Side-chain changes in a minibinder designed against a CheB-type methylesterase domain

The target was the CheB-type methylesterase domain of the protein-glutamate methylesterase/protein-glutamine glutaminase from Syntrophotalea carbinolica.

Target sequence: AESTDKVIAIGASTGGTEAIRKIIAQFPATMPGVVIVQHMPAGFTRLFAERLNQLCAMEVKEAATGDRIMPGRVLIGPGGFHMKVVRSGGFYQVRCEPGPPVKGHCPSVDVMMHSVAKHVGGNAIGVMLTGMGSDGAEGMRAMREAGARNLAQDEASCVVFGMPKVAYEMGGAHSLVSLDSMAPRIVDLLSER

Starting binder sequence: MSLEDEIFAVEDKLDKAFLGIKKNYEKGSKEGKKAYDDAKKTEMQTKKKLEELLEKLEKLEKQ

In silico complex, binder last:
Amino acid sequence: AESTDKVIAIGASTGGTEAIRKIIAQFPATMPGVVIVQHMPAGFTRLFAERLNQLCAMEVKEAATGDRIMPGRVLIGPGGFHMKVVRSGGFYQVRCEPGPPVKGHCPSVDVMMHSVAKHVGGNAIGVMLTGMGSDGAEGMRAMREAGARNLAQDEASCVVFGMPKVAYEMGGAHSLVSLDSMAPRIVDLLSER
Amino acid sequence: MSLEDEIFAVEDKLDKAFLGIKKNYEKGSKEGKKAYDDAKKTEMQTKKKLEELLEKLEKLEKQ
Repeated sequence: AESTDKVIAIGASTGGTEAIRKIIAQFPATMPGVVIVQHMPAGFTRLFAERLNQLCAMEVKEAATGDRIMPGRVLIGPGGFHMKVVRSGGFYQVRCEPGPPVKGHCPSVDVMMHSVAKHVGGNAIGVMLTGMGSDGAEGMRAMREAGARNLAQDEASCVVFGMPKVAYEMGGAHSLVSLDSMAPRIVDLLSER
Repeated sequence: MSLEDEIFAVEDKLDKAFLGIKKNYEKGSKEGKKAYDDAKKTEMQTKKKLEELLEKLEKLEKQ
């Protein structure tokens, strides 16, 4: 079976909880499935997902292996595990497995975004938000090379312009977008062919 | 304040500390760069504090 479903993949670190909340709270329940890695320890990712779920039209949950990526659902990568997107028949699902930190992080944005590049390709939209360091930049470039449309948060709206800066400078992101414009920009990309 | 609220407050305080120095850092002042570098060092301490609070919450939830 062939999937035509879009997948939105978001990476963030320092400042990311507020940035993610601002974006996801604007999404209608009809949005394509969203996968998110926020650098965050075990236990906190559950609390974060629960609070977002209370505030959003979309269902927000901490991801577990076998969870489907589908319209109206946001999956938050669990602290202590790497989250990867895989195909299972005509569906996208996640796998969440422990593993060594990548650039000091588990979950790592690179681990998730490389899997999105491999399994979703041109049906993906990548978004890099505020954060320290460089995690996710290589994965975002891989996503772009596979046909994804990618955005990074601009310097003025970031708490820390690290991860989005590197993602943009390495050629992973198509453009820099303010936090306030990010949700409408993602919606615009979804209507493009 | 619940333990969950305290956990969110710890991260929020760090985010706000970075925002509070951002204007000086964007101007490139020596004071802004030092404050930014000190806030980055504080991030490691904040991760340790969050781990402690999360372990406490886990213990309470098992009671």

All structures, and all gains or losses in binding described here, were computed rather than measured.

Mutant 1. Asp5Gln + Phe8Tyr + Lys47Thr was made on the starting binder, the initial template. Asp5 had formed a salt bridge with target Arg51, Phe8 had packed against target Phe44, Leu47, Phe48 and Arg51, and Lys47 had made no steady contact. Predicted affinity decreased sharply relative to the template, and no reliable binding pose emerged. Losing the charge pair or placing a hydroxyl in a largely nonpolar patch could have been responsible.

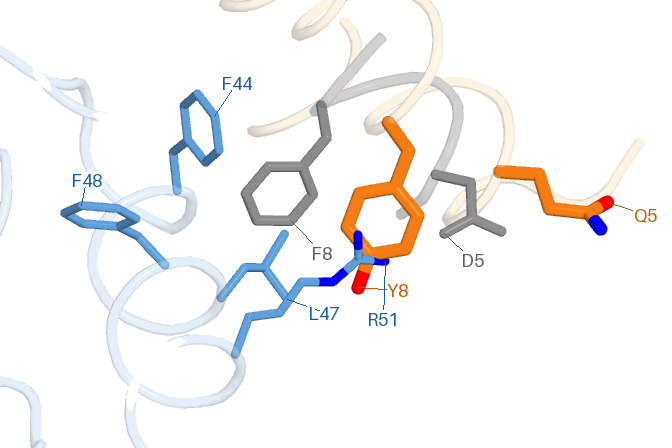
Phe8Tyr and Asp5Gln overlaid on the template pose near target Phe44, Leu47, Phe48 and Arg51, with old side chains gray, new ones orange and target residues blue. Throughout, dashed lines are the polar contacts of just the one model drawn; the text counts only contacts that most of the models share.

Mutant 2. In Lys22Leu + Lys47Leu + Leu57Trp, the original Lys22 had hydrogen-bonded to the backbone of target Glu155, Ala156 and Cys158. Leu57 had rested on target Leu47, and Lys47 had lacked a stable partner. The substitutions greatly reduced predicted affinity, leaving the binder's placement uncertain. A leucine side chain cannot donate hydrogen bonds, which may explain the loss, although the bulky tryptophan could also have contributed.

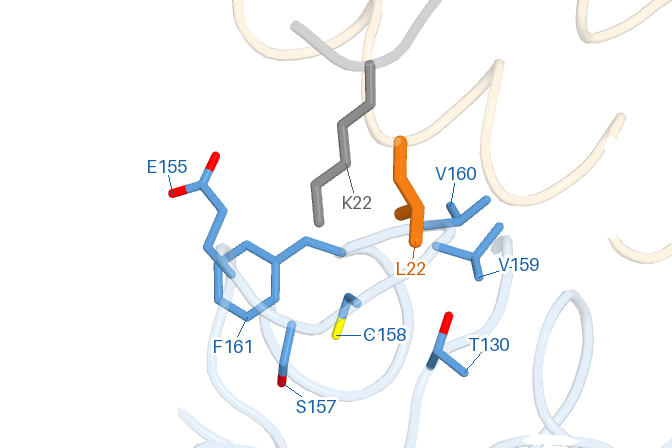
Lys22Leu overlaid on the template pose near target Glu155, Cys158 and Val159.

Mutant 3. Glu4Gln + Phe8Met + Leu54Asn altered the binder's packing against target Leu47 (Glu4), the patch around target Phe44 (Phe8), and target Pro41, Gly43 and Phe44 (Leu54). The combination appeared highly detrimental to predicted binding, and no dependable complex was obtained. Exchanging a flat ring for a flexible chain, and leucine for a polar amide, probably weakened the hydrophobic cover of Phe44.

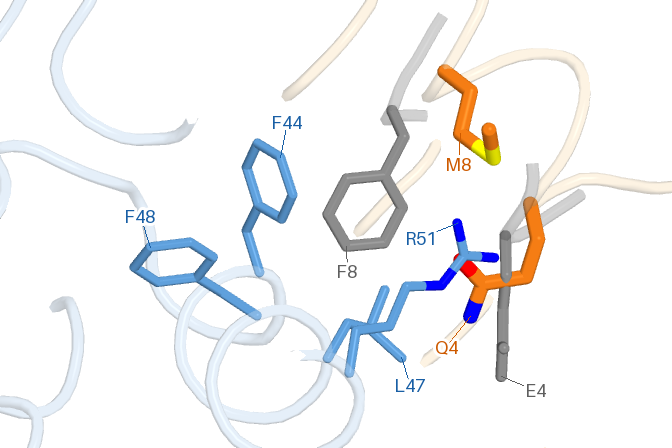
Phe8Met and Glu4Gln overlaid on the template pose near target Phe44, Leu47, Phe48 and Arg51.

Mutant 4. Glu4Val + Glu43Asn + Glu61Arg replaced three binder glutamates. Glu4 had lain against target Leu47, Glu43 had hydrogen-bonded to target Thr14, and Glu61 had paired with target Arg46. The mutant was predicted to bind far worse and could not be positioned with confidence. Arg61 would have faced a like charge, one plausible cause among the three changes.

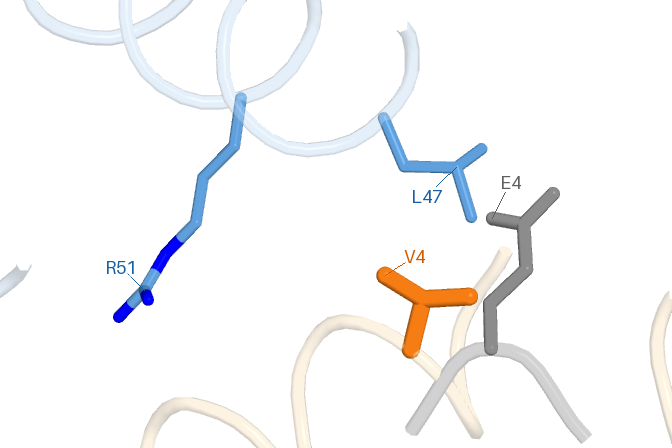
Glu4Val with target Leu47 and Arg51.

Mutant 5. Ile7Val + Leu54Phe changed two hydrophobic binder residues, Ile7 against target Phe44 and Leu47, and Leu54 against target Pro41, Gly43 and Phe44. The computed result was a large loss relative to the template, with no settled pose. Since both replacements were nonpolar, shape probably mattered: valine may have left a gap, or phenylalanine may have crowded the target surface.

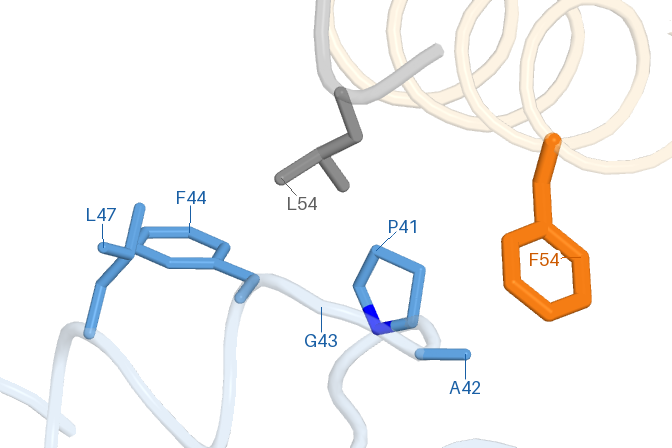
Leu54Phe overlaid on the template pose near target Pro41, Gly43 and Phe44.

Mutant 6. In Asp15Glu + Tyr36Gly + Glu43Ser, Asp15 had hydrogen-bonded to the backbone of target Gly15, Tyr36 had grazed target Val160, and Glu43 had bonded to target Thr14. Modelled affinity fell far below that of the template, and the binding mode was unresolved. Altered side-chain lengths may have broken both hydrogen bonds, while glycine could have destabilized the binder's second helix.

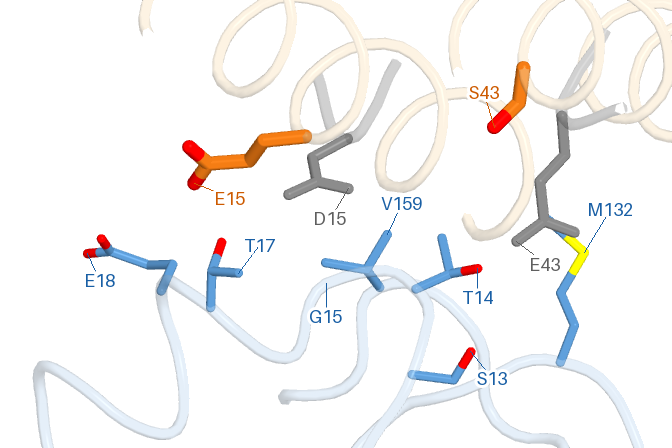
Asp15Glu and Glu43Ser overlaid on the template pose near target Thr14, Gly15 and Thr17.

Mutant 7. Asp15Ala + Tyr36Phe removed the binder carboxylate that had bonded to target Gly15 and the hydroxyl of the ring that had brushed target Val160. The pair enhanced predicted affinity and became the template. Ala15 made only light contact with target Gly15 and Val159, Phe36 packed against target Met132, and binder Glu11 lost its hydrogen bond and packing with target Thr17. Better nonpolar packing, or no longer having to strip water from a charged group, may have outweighed the lost bonds.

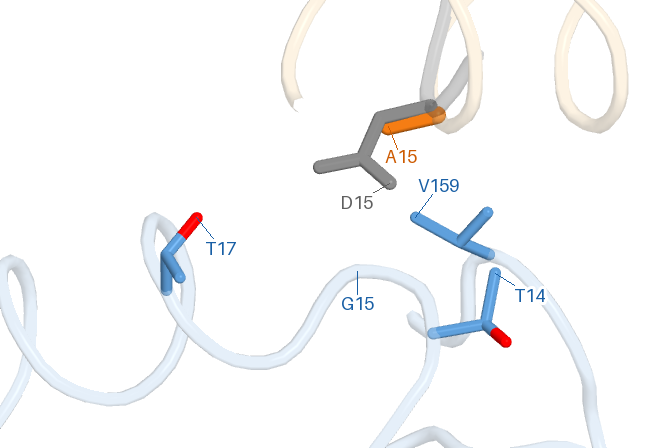
Asp15Ala with target Thr14, Gly15, Thr17 and Val159.

Mutant 8. Phe8Lys + Glu11Lys + Phe18Ile affected the binder's first helix. Phe8 had covered the patch around target Phe44, Glu11 had also touched Phe44, and Phe18 had packed on target Thr14, Met132 and Val160. The changes appeared severely unfavorable to computed binding, and no credible pose remained. Two aromatic contacts were removed together, and Lys8 would probably have brought positive charge close to target Arg51.

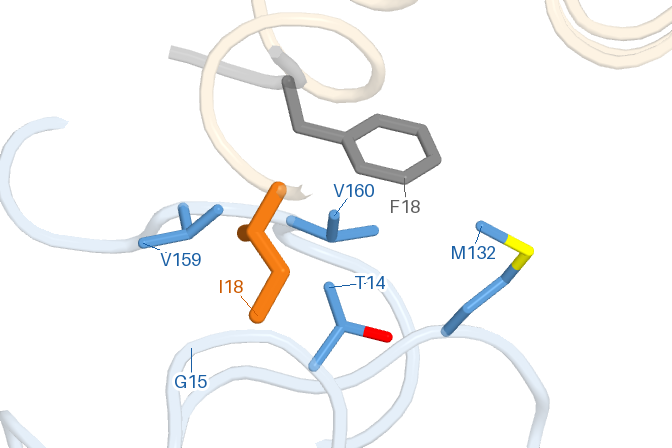
Phe18Ile overlaid on the template pose near target Thr14, Met132 and Val160.

Mutant 9. Phe36Leu + Glu43Val + Leu57Tyr lay along the binder's second helix. Phe36 had packed on target Met132, Glu43 had only skimmed target Thr14 and Met132 in this template, and Leu57 had met target Leu47. Binding was predicted to be much worse, with no reliable placement. As in mutant 2, an aromatic residue at 57 may have fitted poorly, but the other changes were equally possible causes.

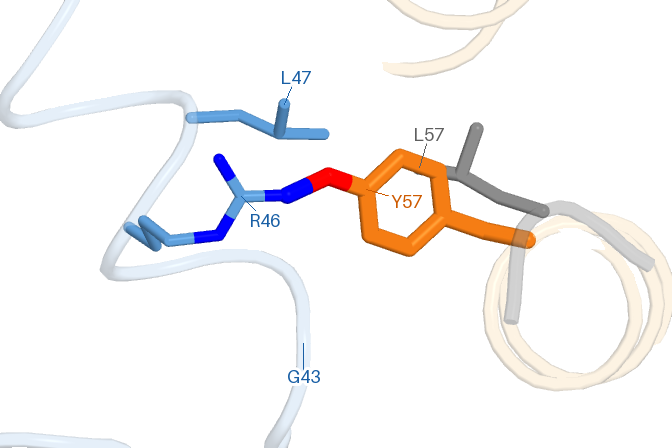
Leu57Tyr with target Gly43, Arg46 and Leu47.

Mutant 10. In Phe8Tyr + Ala15Gly + Leu54Asn, Phe8 and Leu54 had both packed on target Phe44 and its neighbors, while Ala15 had lightly touched target Gly15 and Val159. The prediction was a large loss against the template, without a trustworthy complex. Tyr8 and Asn54 again put polar groups on a hydrophobic surface, which may have been costly, and glycine may have loosened the helix.

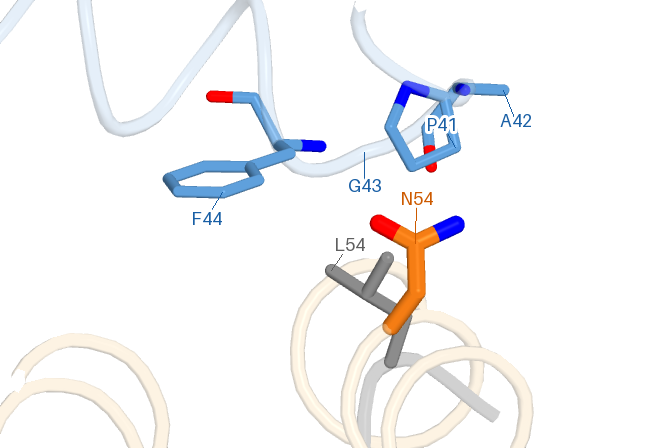
Leu54Asn overlaid on the template pose near target Pro41, Ala42, Gly43 and Phe44.

Mutant 11. Phe8Asn + Phe18Tyr changed the binder rings that had contacted the target's Phe44 patch and its Thr14, Met132 and Val160, respectively. Predicted affinity dropped steeply, and no pose was well supported. Every replacement of Phe8 had now accompanied a large loss, suggesting a need for a nonpolar ring there, although none was tested alone. The effect of the hydroxyl at 18 could not be separated.

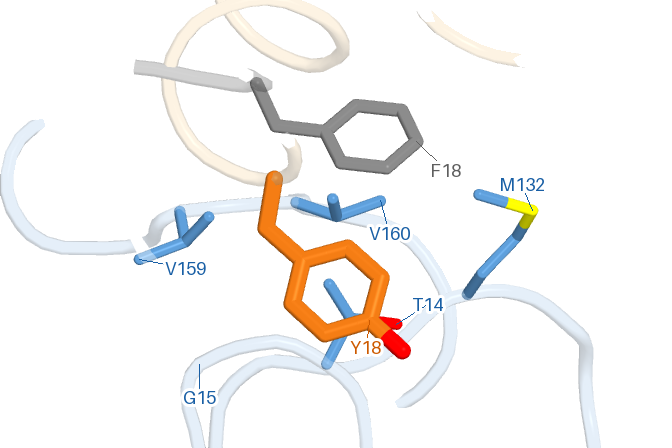
Phe18Tyr overlaid on the template pose near target Thr14, Met132 and Val160.

Mutant 12. Glu11Asp + Leu50Ile modified two binder residues that had packed on target Phe44, with Leu50 also reaching target Pro41. The substitutions raised predicted affinity and were carried into the template. Asp11 restored the hydrogen bond to target Thr17, and both new residues kept contact with Phe44. Ile50 no longer packed on Pro41, nor binder Ile7 on target Leu47. The shorter carboxylate may have suited Thr17 better in this template, though the isoleucine could have shared in the gain.

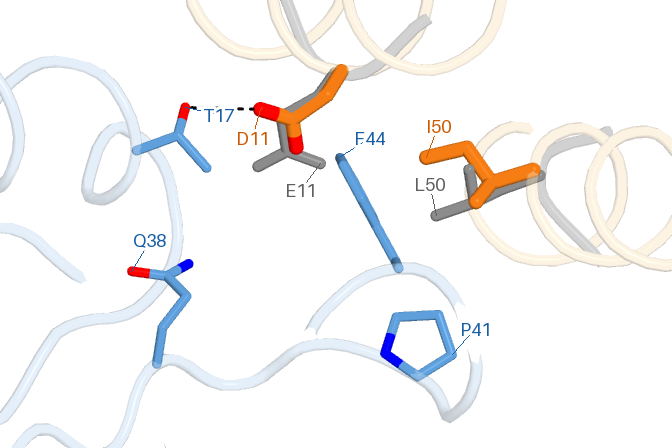
Glu11Asp and Leu50Ile with target Thr17, Gln38, Pro41 and Phe44.

Mutant 13. In Lys13Glu + Glu43Met, Lys13 had had no persistent target contact, whereas Glu43 had hydrogen-bonded to target Thr14. The pair appeared very damaging to predicted binding and gave no reliable pose. Methionine is a poor hydrogen-bond acceptor and probably could not retain the link to Thr14, although the charge reversal at 13 might also have disturbed the binder.

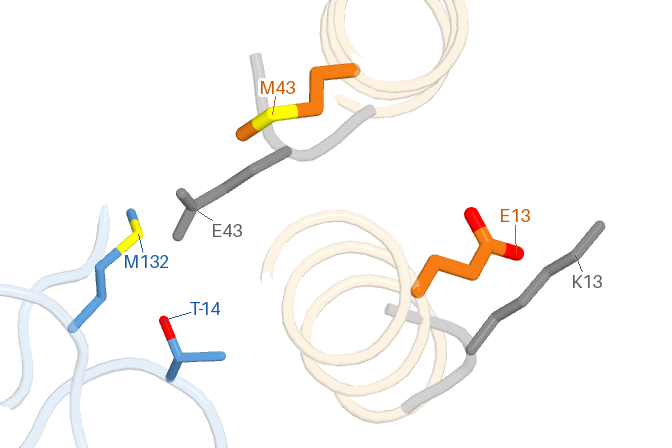
Glu43Met and Lys13Glu with target Thr14 and Met132.

Mutant 14. Lys22Asn + Ile50Ser replaced the binder lysine bonded to the backbone of target Glu155, Ala156 and Cys158, and the isoleucine resting on target Phe44. The mutant was expected to bind far worse, and its placement was indeterminate. Asparagine, like leucine earlier, lacked the reach and charge that probably let lysine engage three backbone carbonyls. Serine would also have offered Phe44 little packing.

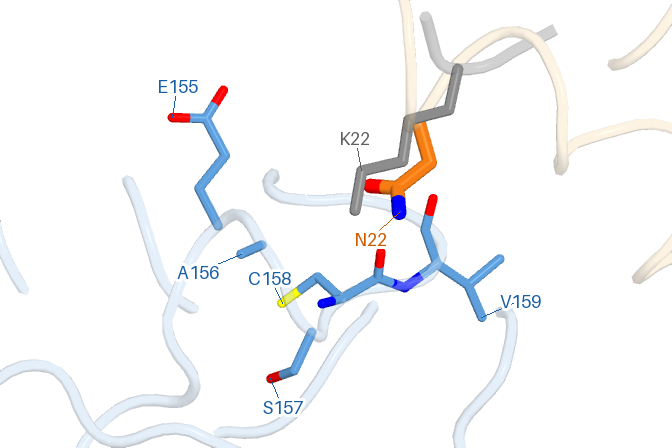
Lys22Asn overlaid on the template pose near target Glu155, Ala156 and Cys158.

Mutant 15. Glu6Gln + Glu26Pro + Gln45Ala involved no steady target contacts, although Glu26, in the binder's loop, had sat near the like charge of target Glu155. The computed result was a gain, and this mutant became the template. None of the new residues contacted the target steadily. However, binder Lys27 gained a salt bridge with Glu155, Phe36 added packing on target Val160, and binder Glu51 packed on target Pro41. Proline may have relieved repulsion and reshaped the loop, but its contribution was not isolated.

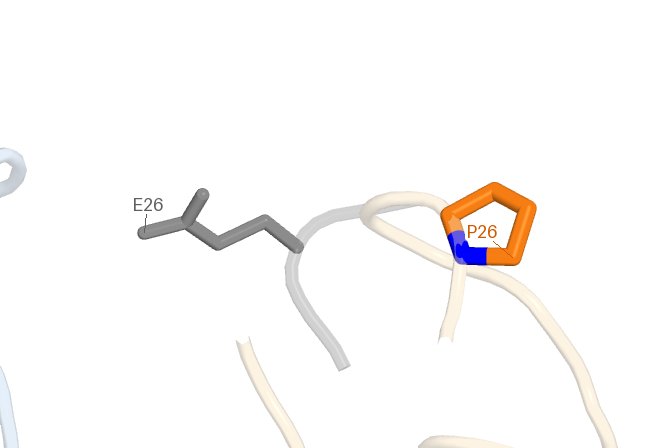
Glu26Pro, with the previous binder overlaid on the new pose and no target residue near enough to be drawn.

Mutant 16. In Glu4Asp + Leu57Asp, Glu4 had packed on target Leu47 and Arg51 and formed a salt bridge with the latter, while Leu57 had packed on Leu47. Predicted affinity decreased relative to the template. Asp4 still touched Leu47 but lost Arg51, and Asp57 made no steady contact. Aspartate was probably too short for the salt bridge at 4 and too polar for the packing at 57.

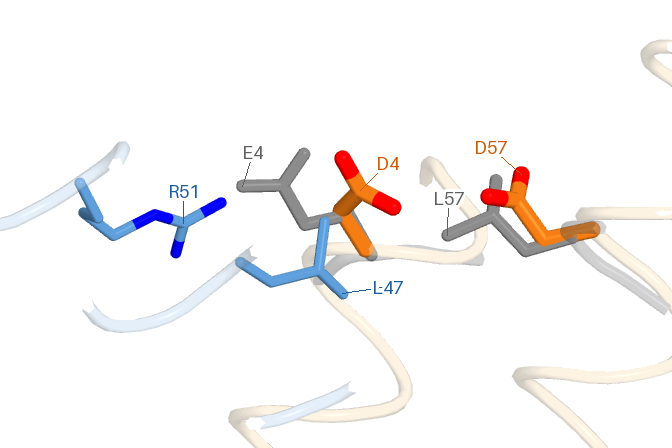
Glu4Asp and Leu57Asp with target Leu47 and Arg51.

Mutant 17. Ile21Val + Glu43Met changed Ile21, which had made no lasting target contact, and Glu43, the hydrogen-bond partner of target Thr14. The substitutions markedly reduced predicted affinity, and no dependable pose was found. This was the second large loss involving Met43, here with only a conservative accompanying change, which strengthened the inference that the Thr14 bond mattered.

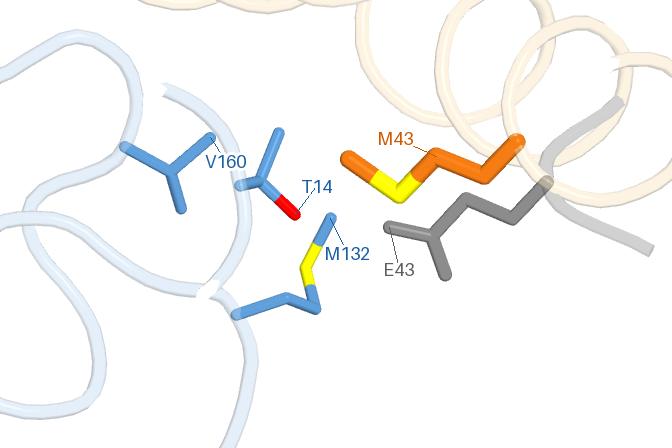
Glu43Met overlaid on the template pose near target Thr14, Met132 and Val160.

Mutant 15 was the best design overall. It had a confidently modelled interface and was predicted to bind far better than the starting binder, from which it differed by Glu6Gln + Glu11Asp + Asp15Ala + Glu26Pro + Tyr36Phe + Gln45Ala + Leu50Ile.

Final binder sequence: MSLEDQIFAVDDKLAKAFLGIKKNYPKGSKEGKKAFDDAKKTEMATKKKIEELLEKLEKLEKQ

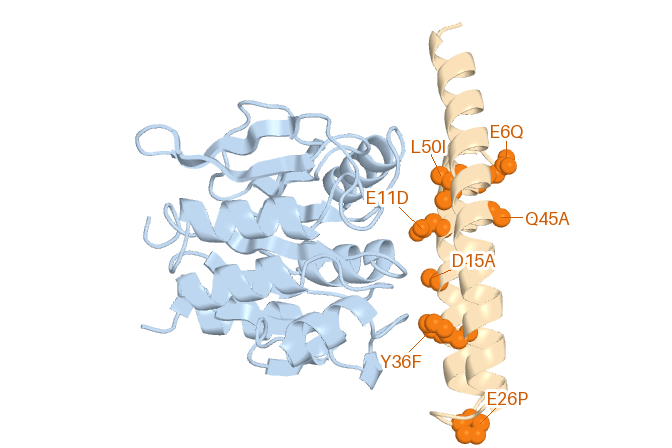
The final complex, with the target pale blue, the binder pale orange and side chains differing from the start shown as orange spheres.

Because changes were always combined, preferences at single positions remained inferences. The predictions favored closely fitted nonpolar side chains on two target patches. Binder Phe8, Ile7, Ile50, Leu54 and Leu57 covered the region around target Phe44 and Leu47, while binder Phe18, Leu19 and Phe36 covered target Met132, Val159 and Val160, with a small alanine at 15 alongside.

Around these patches, the predictions favored polar groups of suitable length: binder Asp11 for target Thr17, Glu43 for target Thr14, and Lys22 for the backbone of target Glu155, Ala156 and Cys158. They also favored complementary charges, with binder Glu4 and Asp5 facing target Arg51, Glu61 facing target Arg46, and Lys27 facing target Glu155. They disfavored combinations that replaced Phe8, Phe18, Lys22 or Glu43, put polar residues at 50, 54 or 57 or aromatic ones at 54 or 57, introduced glycine into a helix, or set like charges across the interface.